The target is a tail assembly chaperone: MAVKLGDAPKTIEHIVKFKGTGQRLVFKVAFRNFTSSQFQALVASEISLGNLLVELITSWDAEVPLTAQGFADLEDHYPGVCAGFLEAWHDARRVAIEGN

The starting binder is a 126-residue nanobody (VHH): AVQLQASGGGFVQPGGSLRLSCAASGFTYRVVDSGWFRQAPGKEREFVSAITESGEAIYYADSVKGRFTISRDNSKNTVYLQMNSLRAEDTATYYCARWVIVRDPVTGTYWLRPVWGQGTQVTVSS

Folding the sequences together gives this model.
Amino acid sequence: MAVKLGDAPKTIEHIVKFKGTGQRLVFKVAFRNFTSSQFQALVASEISLGNLLVELITSWDAEVPLTAQGFADLEDHYPGVCAGFLEAWHDARRVAIEGN
Amino acid sequence: AVQLQASGGGFVQPGGSLRLSCAASGFTYRVVDSGWFRQAPGKEREFVSAITESGEAIYYADSVKGRFTISRDNSKNTVYLQMNSLRAEDTATYYCARWVIVRDPVTGTYWLRPVWGQGTQVTVSS
Repeated sequence: MAVKLGDAPKTIEHIVKFKGTGQRLVFKVAFRNFTSSQFQALVASEISLGNLLVELITSWDAEVPLTAQGFADLEDHYPGVCAGFLEAWHDARRVAIEGN
Repeated sequence: AVQLQASGGGFVQPGGSLRLSCAASGFTYRVVDSGWFRQAPGKEREFVSAITESGEAIYYADSVKGRFTISRDNSKNTVYLQMNSLRAEDTATYYCARWVIVRDPVTGTYWLRPVWGQGTQVTVSS
């Protein structure tokens, strides 16, 4: 099939792993596949990290609700986890040339 | 206070190259993304390029893809934009930006905040 703009999946499944503080955390998430232009519009002004992640994650396997408060609760227990989800979103969208 | 200083602009002929630098000082917050924007007279500021803190995710506007390369040097807390094959349409004031995580000490809310540097002029003319 020929590649067409706009044919990319609307969501991307990704496994997000955190290590630190003597614990290992693993989340299976579905990320919303914003284009770079859409993402830049979303973050053009200051935005709470919880509200941003509610836009970026459509589902996950955690018992914590996908809400700004749920992310605040996660961050309180695991400092740095919300920034990690943002970085994982970028990683999930990145294409790479397959090696031989 | 956090400050960003963009430098490296100048005058160049079409087809030429320039390297912009964006040095940061006074950052006490976690930086998650860095980027470049530009604004030509009478036009809105437009996205040029961005790079994540890890350096593994890199984005370009379609108009510069293949000609511009963003990079970072963590040891110098500096982000670069290598601009090759410059065209008259690239003439603009270039601004660097960084997105930082800030905690509001009153509410406890974490924010993703853009921090903008002063611009540097790039002029491409024969």

The site spans several target helices and a connecting loop. The nanobody's CDR3 runs along that loop (target residues 44 to 48) and reaches the flanking V43 and L49, while CDR1 and CDR2 meet the helix carrying target E87, H90, D91 and R94. Numbering is sequential along each chain and follows no antibody scheme. All structures and binding effects here are computed predictions, not measurements. Each design is compared with the baseline, meaning the best design up to that point.

## Design 1: A57S

A57 in the binder's CDR2 rests against target H90. With A57S, the complex is predicted to strengthen, and the substitution is kept. S57 hydrogen bonds to the backbone of H90 and to target R94, although binder D33 stops packing against H90. The likely benefit is a hydroxyl that reaches polar partners while adding very little bulk.

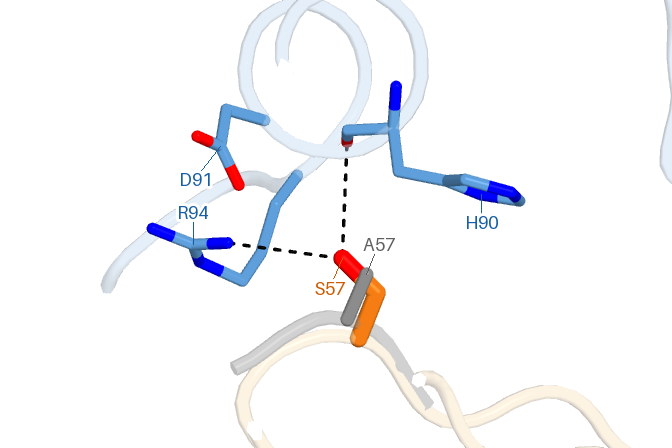
A57S with target H90, D91 and R94, showing the old side chain in gray, the new one in orange and target residues in blue. Throughout, dashed lines are the polar contacts of just the one model drawn; a bond that most other predictions lack is treated as absent in the text.

## Design 2: Y110L

Y110 in CDR3 lies against target L49 and E75 and shares a backbone hydrogen bond with L49. Judged against the baseline, the Y110L variant's predicted hold on the target is firmer, so leucine carries forward. L110 makes the same contacts, which leaves the gain unexplained, but the aromatic ring appears dispensable here.

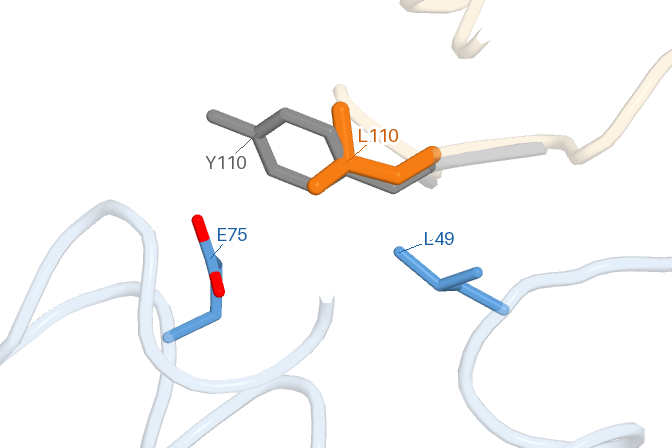
Y110L beside target L49 and E75.

## Design 3: W99I

W99 in CDR3 covers target Q40 and V43 and hydrogen bonds to the V43 backbone. The W99I variant is predicted to bind the target worse, and W99 stays. Isoleucine only grazes V43, and several other CDR3 contacts shift. It probably lacks the reach of the indole, and its side chain cannot donate a hydrogen bond.

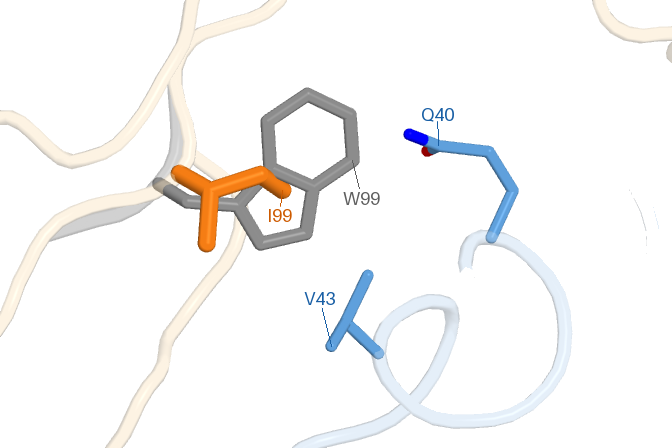
W99I with target Q40 and V43.

## Design 4: Y59W

Y59 in CDR2 both packs against target H90 and hydrogen bonds to it. The modelled grip of the Y59W variant loosens, so the baseline keeps tyrosine. W59 still touches H90 and also reaches target S36, but the hydrogen bond is gone. A larger ring seems a poor trade for a well-placed hydroxyl.

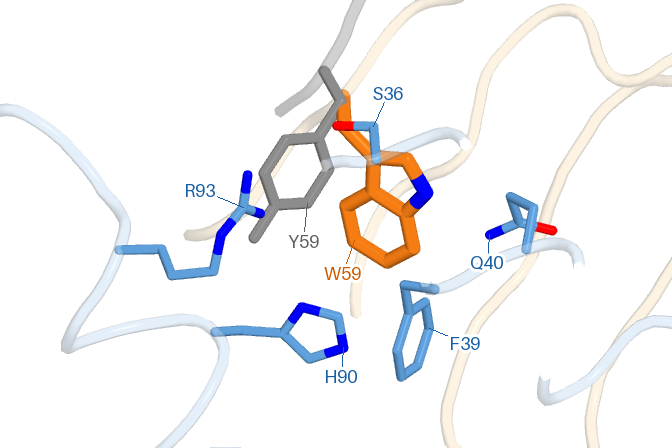
Y59W among target S36, F39, Q40, H90 and R93.

## Design 5: W99P

Proline replaces binder W99, whose ring sits on target Q40 and V43. W99P weakens predicted binding and is not kept. P99 makes no consistent contact with the target. Losing the indole's packing and hydrogen bond is the simplest explanation, though proline may also constrain the start of CDR3.

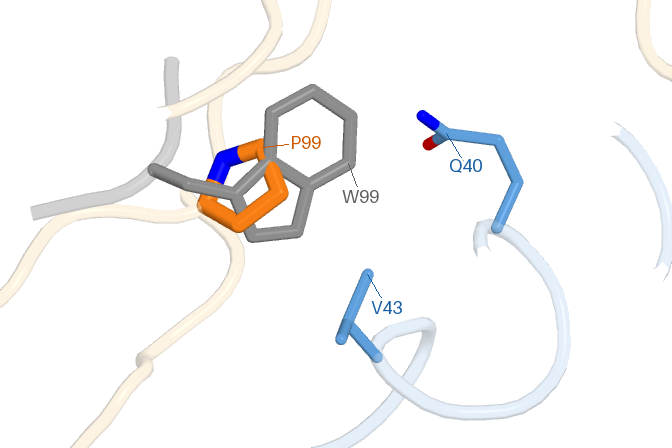
W99P beside target Q40 and V43.

## Design 6: D33L

D33 in CDR1 hydrogen bonds to target H90. With D33L, the complex is expected to hold together about as before, and the baseline is unchanged. Leucine gives up the hydrogen bond and only brushes target F39, Q40 and H90. Either that bond contributes little, or the light new contacts roughly make up for it.

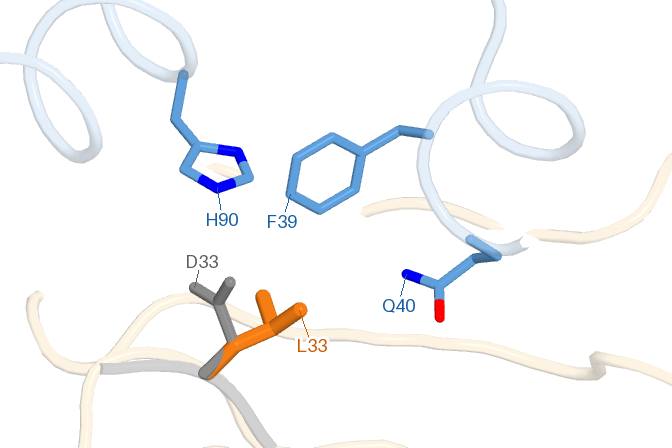
D33L with target F39, Q40 and H90.

## Design 7: R113L

R113 in CDR3 lies along E46 in the target's loop and forms a salt bridge with it. Compared with the baseline, the R113L variant's computed hold is looser, so arginine stays. L113 preserves the packing but cannot pair with the carboxylate. That lost charge pair probably accounts for the drop, which comes despite a new hydrogen bond from binder Y59 to the target H90 backbone.

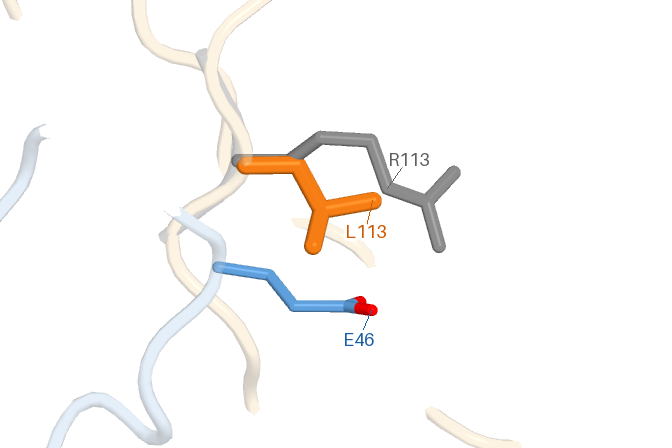
R113L next to target E46.

## Design 8: L110K

Binder L110 touches target L49 and E75, with its backbone bonded to that of L49. The L110K variant is predicted to bind the target better and becomes the baseline. K110 retains those contacts and adds a salt bridge to E75. Lysine likely suits this mixed surface because its methylenes supply packing while its amine meets the acid, a charge pairing that neither tyrosine nor leucine offers.

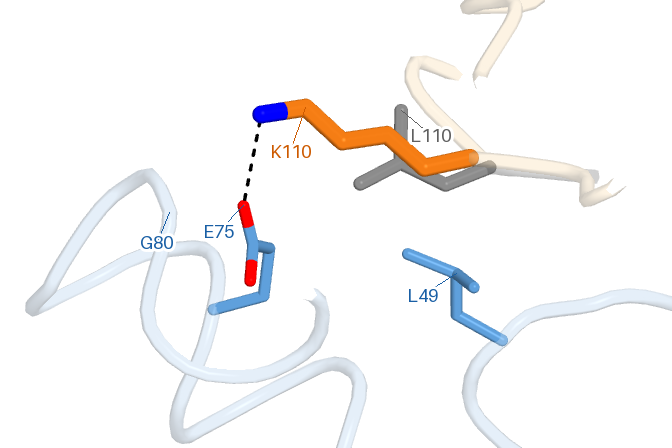
L110K with target L49, E75 and G80.

## Design 9: D33L with K110

Leucine again replaces binder D33, the hydrogen-bond partner of target H90, now with K110 present. The variant's predicted grip neither tightens nor loosens appreciably, and D33 remains. As before, L33 just skims target F39, Q40 and H90, so the change in CDR3 does not seem to alter what this position tolerates.

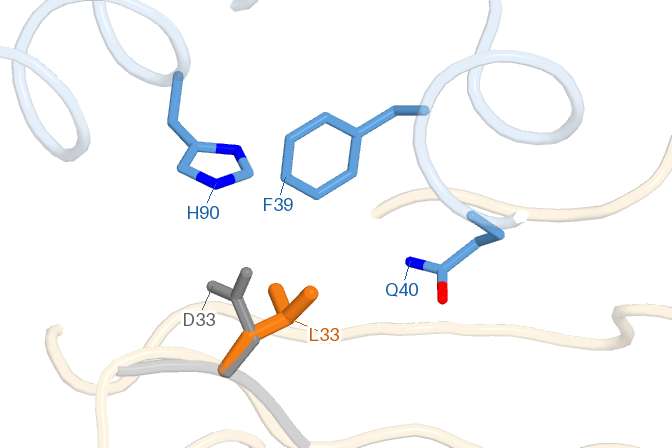
D33L near target F39, Q40 and H90.

## Design 10: Y59L

In this baseline, binder Y59 packs against target H90 and R93 and hydrogen bonds to H90. Y59L weakens modelled binding and is dropped. L59 touches target S36 instead, and binder E56 loses its packing on target R94. Both leucine and tryptophan forfeit the bond to H90, which suggests that tyrosine's combination of ring and hydroxyl is what fits.

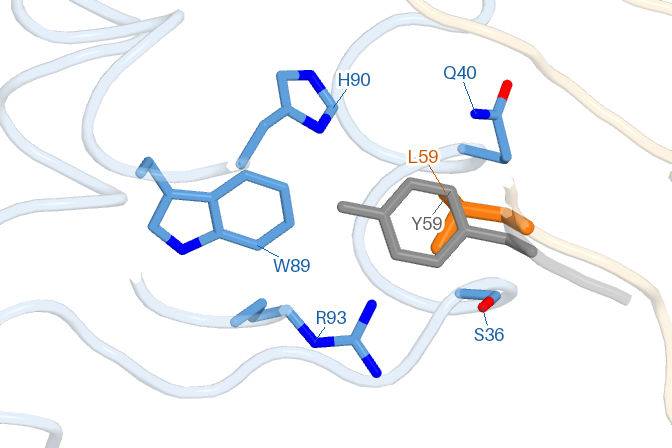
Y59L among target S36, Q40, W89, H90 and R93.

## Design 11: W99Y

Binder W99, which lies over target Q40 and V43 and bonds to the V43 backbone, becomes tyrosine. Owing to W99Y, the predicted complex weakens, so tryptophan is retained. Y99 still packs against V43, but its hydrogen bond goes to Q40. An aromatic ring with a donor is apparently not enough, and the indole's size and the placement of its NH may both matter.

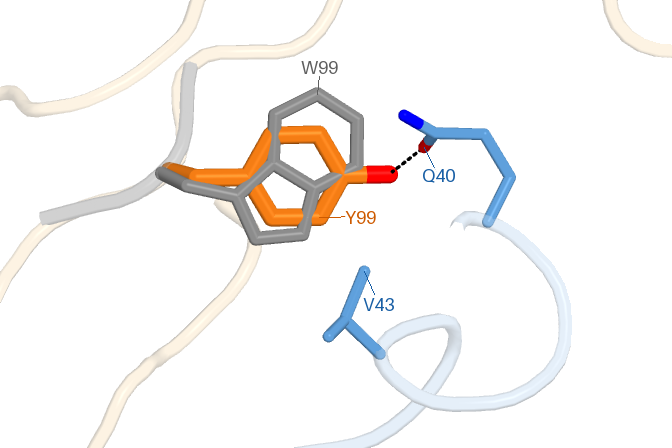
W99Y with target Q40 and V43.

## Design 12: L112P

L112 in CDR3 packs against target V43 and L86 and pairs its backbone with that of target I47. Against the baseline, the L112P variant's predicted hold is far looser, and it is set aside. No reliable bound structure emerges, so there are no new contacts to read. Proline has no backbone NH and less reach than leucine, and could disturb both the pairing and the packing.

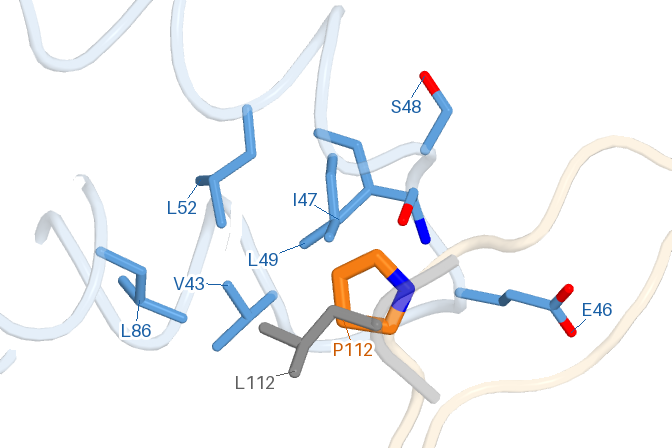
L112P laid onto the earlier design's pose, with target V43, E46, I47, S48, L49, L52 and L86.

## Design 13: L112T

Threonine now replaces binder L112 at its contact with target V43, I47 and L86. The L112T variant is predicted to bind much worse and is not carried forward. Its placement on the target is also uncertain. A plausible reason is that a short, polar, beta-branched side chain matches this hydrophobic patch poorly.

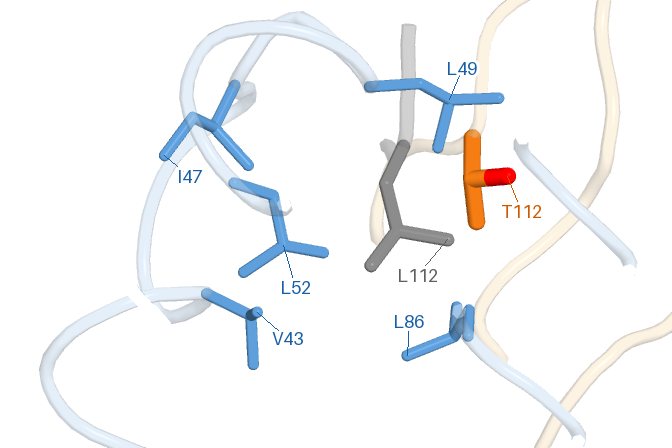
L112T laid onto the earlier design's pose, with target V43, I47, L49, L52 and L86.

## Design 14: L112I

Binder L112, seated against target V43 and L86, is exchanged for its isomer. The computed grip of the L112I variant loosens sharply, and leucine stays. Again the complex cannot be modelled with confidence. Since isoleucine is similarly large and hydrophobic, shape is the likely issue: it branches closer to the backbone, right where the binder pairs with target I47.

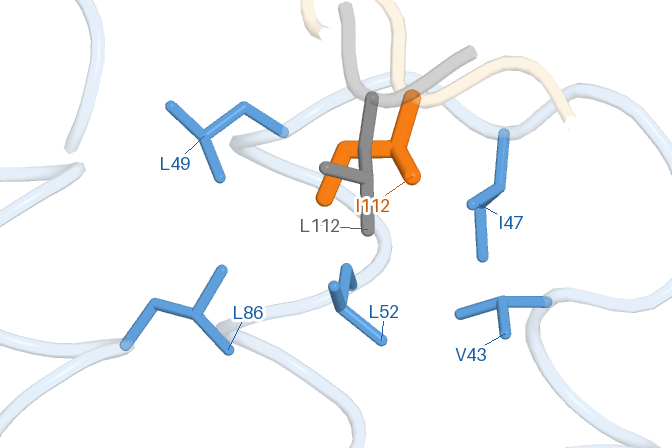
L112I with target V43, I47, L49, L52 and L86.

## Design 15: W99L

Leucine takes the place of binder W99 over target Q40 and V43. W99L weakens predicted binding, leaving the baseline as it is. L99 packs against target F39 and V43 without the hydrogen bond to the V43 backbone. Elsewhere binder L112 gains contacts, while binder D33 and E56 lose some. Hydrophobic contact alone does not seem to replace the indole, and the missing backbone bond is common to every replacement tried here.

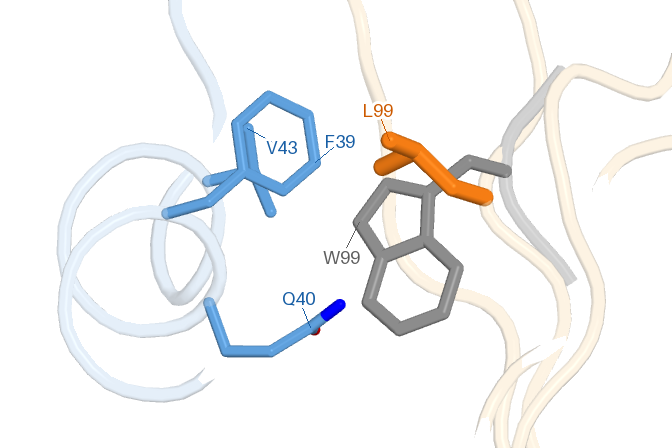
W99L beside target F39, Q40 and V43.

## Design 16: W111L

W111 in CDR3 lies across target loop residues E46, I47 and S48. Owing to W111L, the complex is predicted to weaken greatly, so W111 is kept. L111 touches the same residues, and the contacts therefore do not explain the loss. The broad, rigid indole may cover the loop more fully or help hold CDR3 in shape.

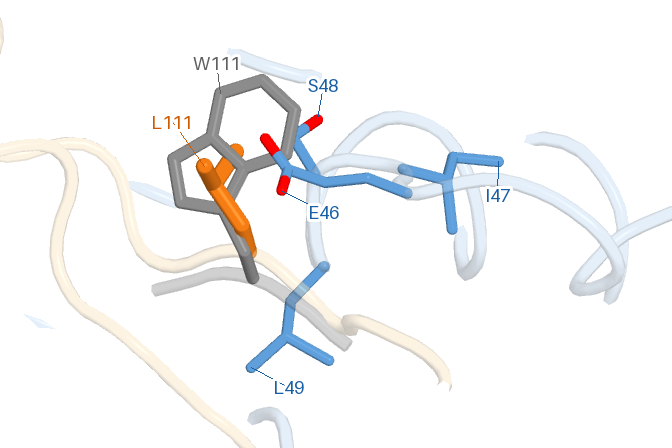
W111L with target E46, I47, S48 and L49.

## Design 17: E56R

E56 in CDR2 packs against target R94 and forms a salt bridge with it, but also sits near the like-charged target D91. Judged against the baseline, the E56R variant's predicted hold is firmer, and the substitution is adopted.

R56 forms salt bridges with target E87 and D91, packs against E87 and makes a backbone hydrogen bond with R94. Its positive charge now lies near R94, and binder I101 and L112 lose their packing on target A83 and L86, respectively. Pairing with the helix's acidic residues apparently outweighs those costs, a reason to consider all nearby charges even when a residue already has a salt bridge.

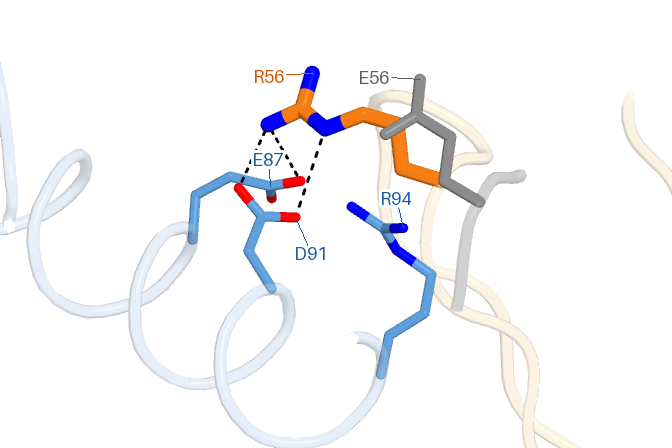
E56R with target E87, D91 and R94.

## Design 18: L112I with R56

With R56 in place, binder L112 touches target V43 and keeps its backbone bond to target I47. The L112I variant is predicted to bind far worse and is not kept. I112 preserves the backbone bond but packs against target L49 instead of V43, while binder I101 loses its own contact with L49. This suggests that backbone pairing is insufficient without a side chain of suitable shape.

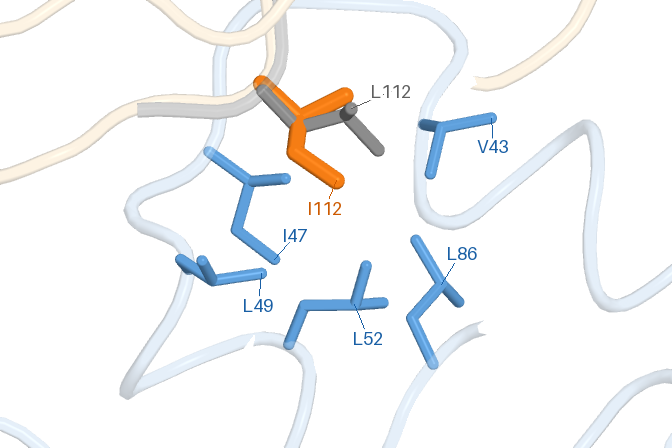
L112I among target V43, I47, L49, L52 and L86.

## What the predictions favor

The best design overall carries E56R, A57S and Y110K (by way of leucine), and is predicted to bind far better than the start, with a confidently modelled interface.

Its sequence is: AVQLQASGGGFVQPGGSLRLSCAASGFTYRVVDSGWFRQAPGKEREFVSAITESGRSIYYADSVKGRFTISRDNSKNTVYLQMNSLRAEDTATYYCARWVIVRDPVTGTKWLRPVWGQGTQVTVSS

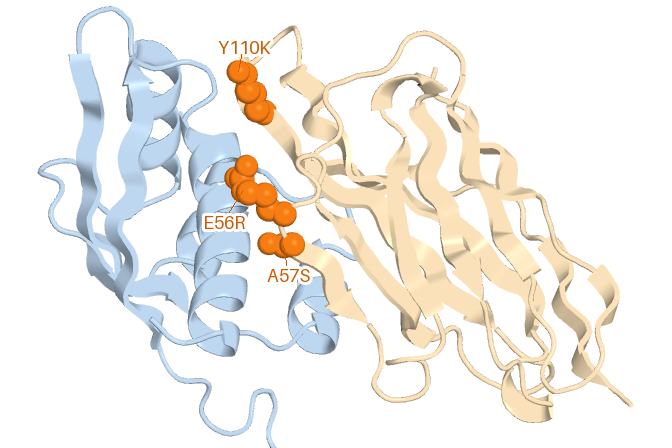
The whole final complex, with the target in pale blue, the binder in pale orange and side chains that differ from the start as orange spheres.

The predictions favor a CDR3 that pairs its backbone with target I47 and L49 and presents closely fitting side chains. Binder W111 and L112 are the most sensitive positions tested, calling for tryptophan across the target loop and leucine against target V43. Binder position 99 also prefers tryptophan, which combines packing with a hydrogen bond to the V43 backbone.

Around that core, the models favor positive charges facing the target's acids: binder K110 at E75, R113 at E46, and R56 at E87 and D91. Near target H90 they favor hydroxyls, from serine at binder position 57 and tyrosine at 59. Binder position 33 accepts aspartate or leucine about equally.

To preserve predicted binding, avoid proline or beta-branched residues at binder position 112, smaller replacements for W99 or W111, and substitutions that remove the Y59 hydroxyl or the R113 charge.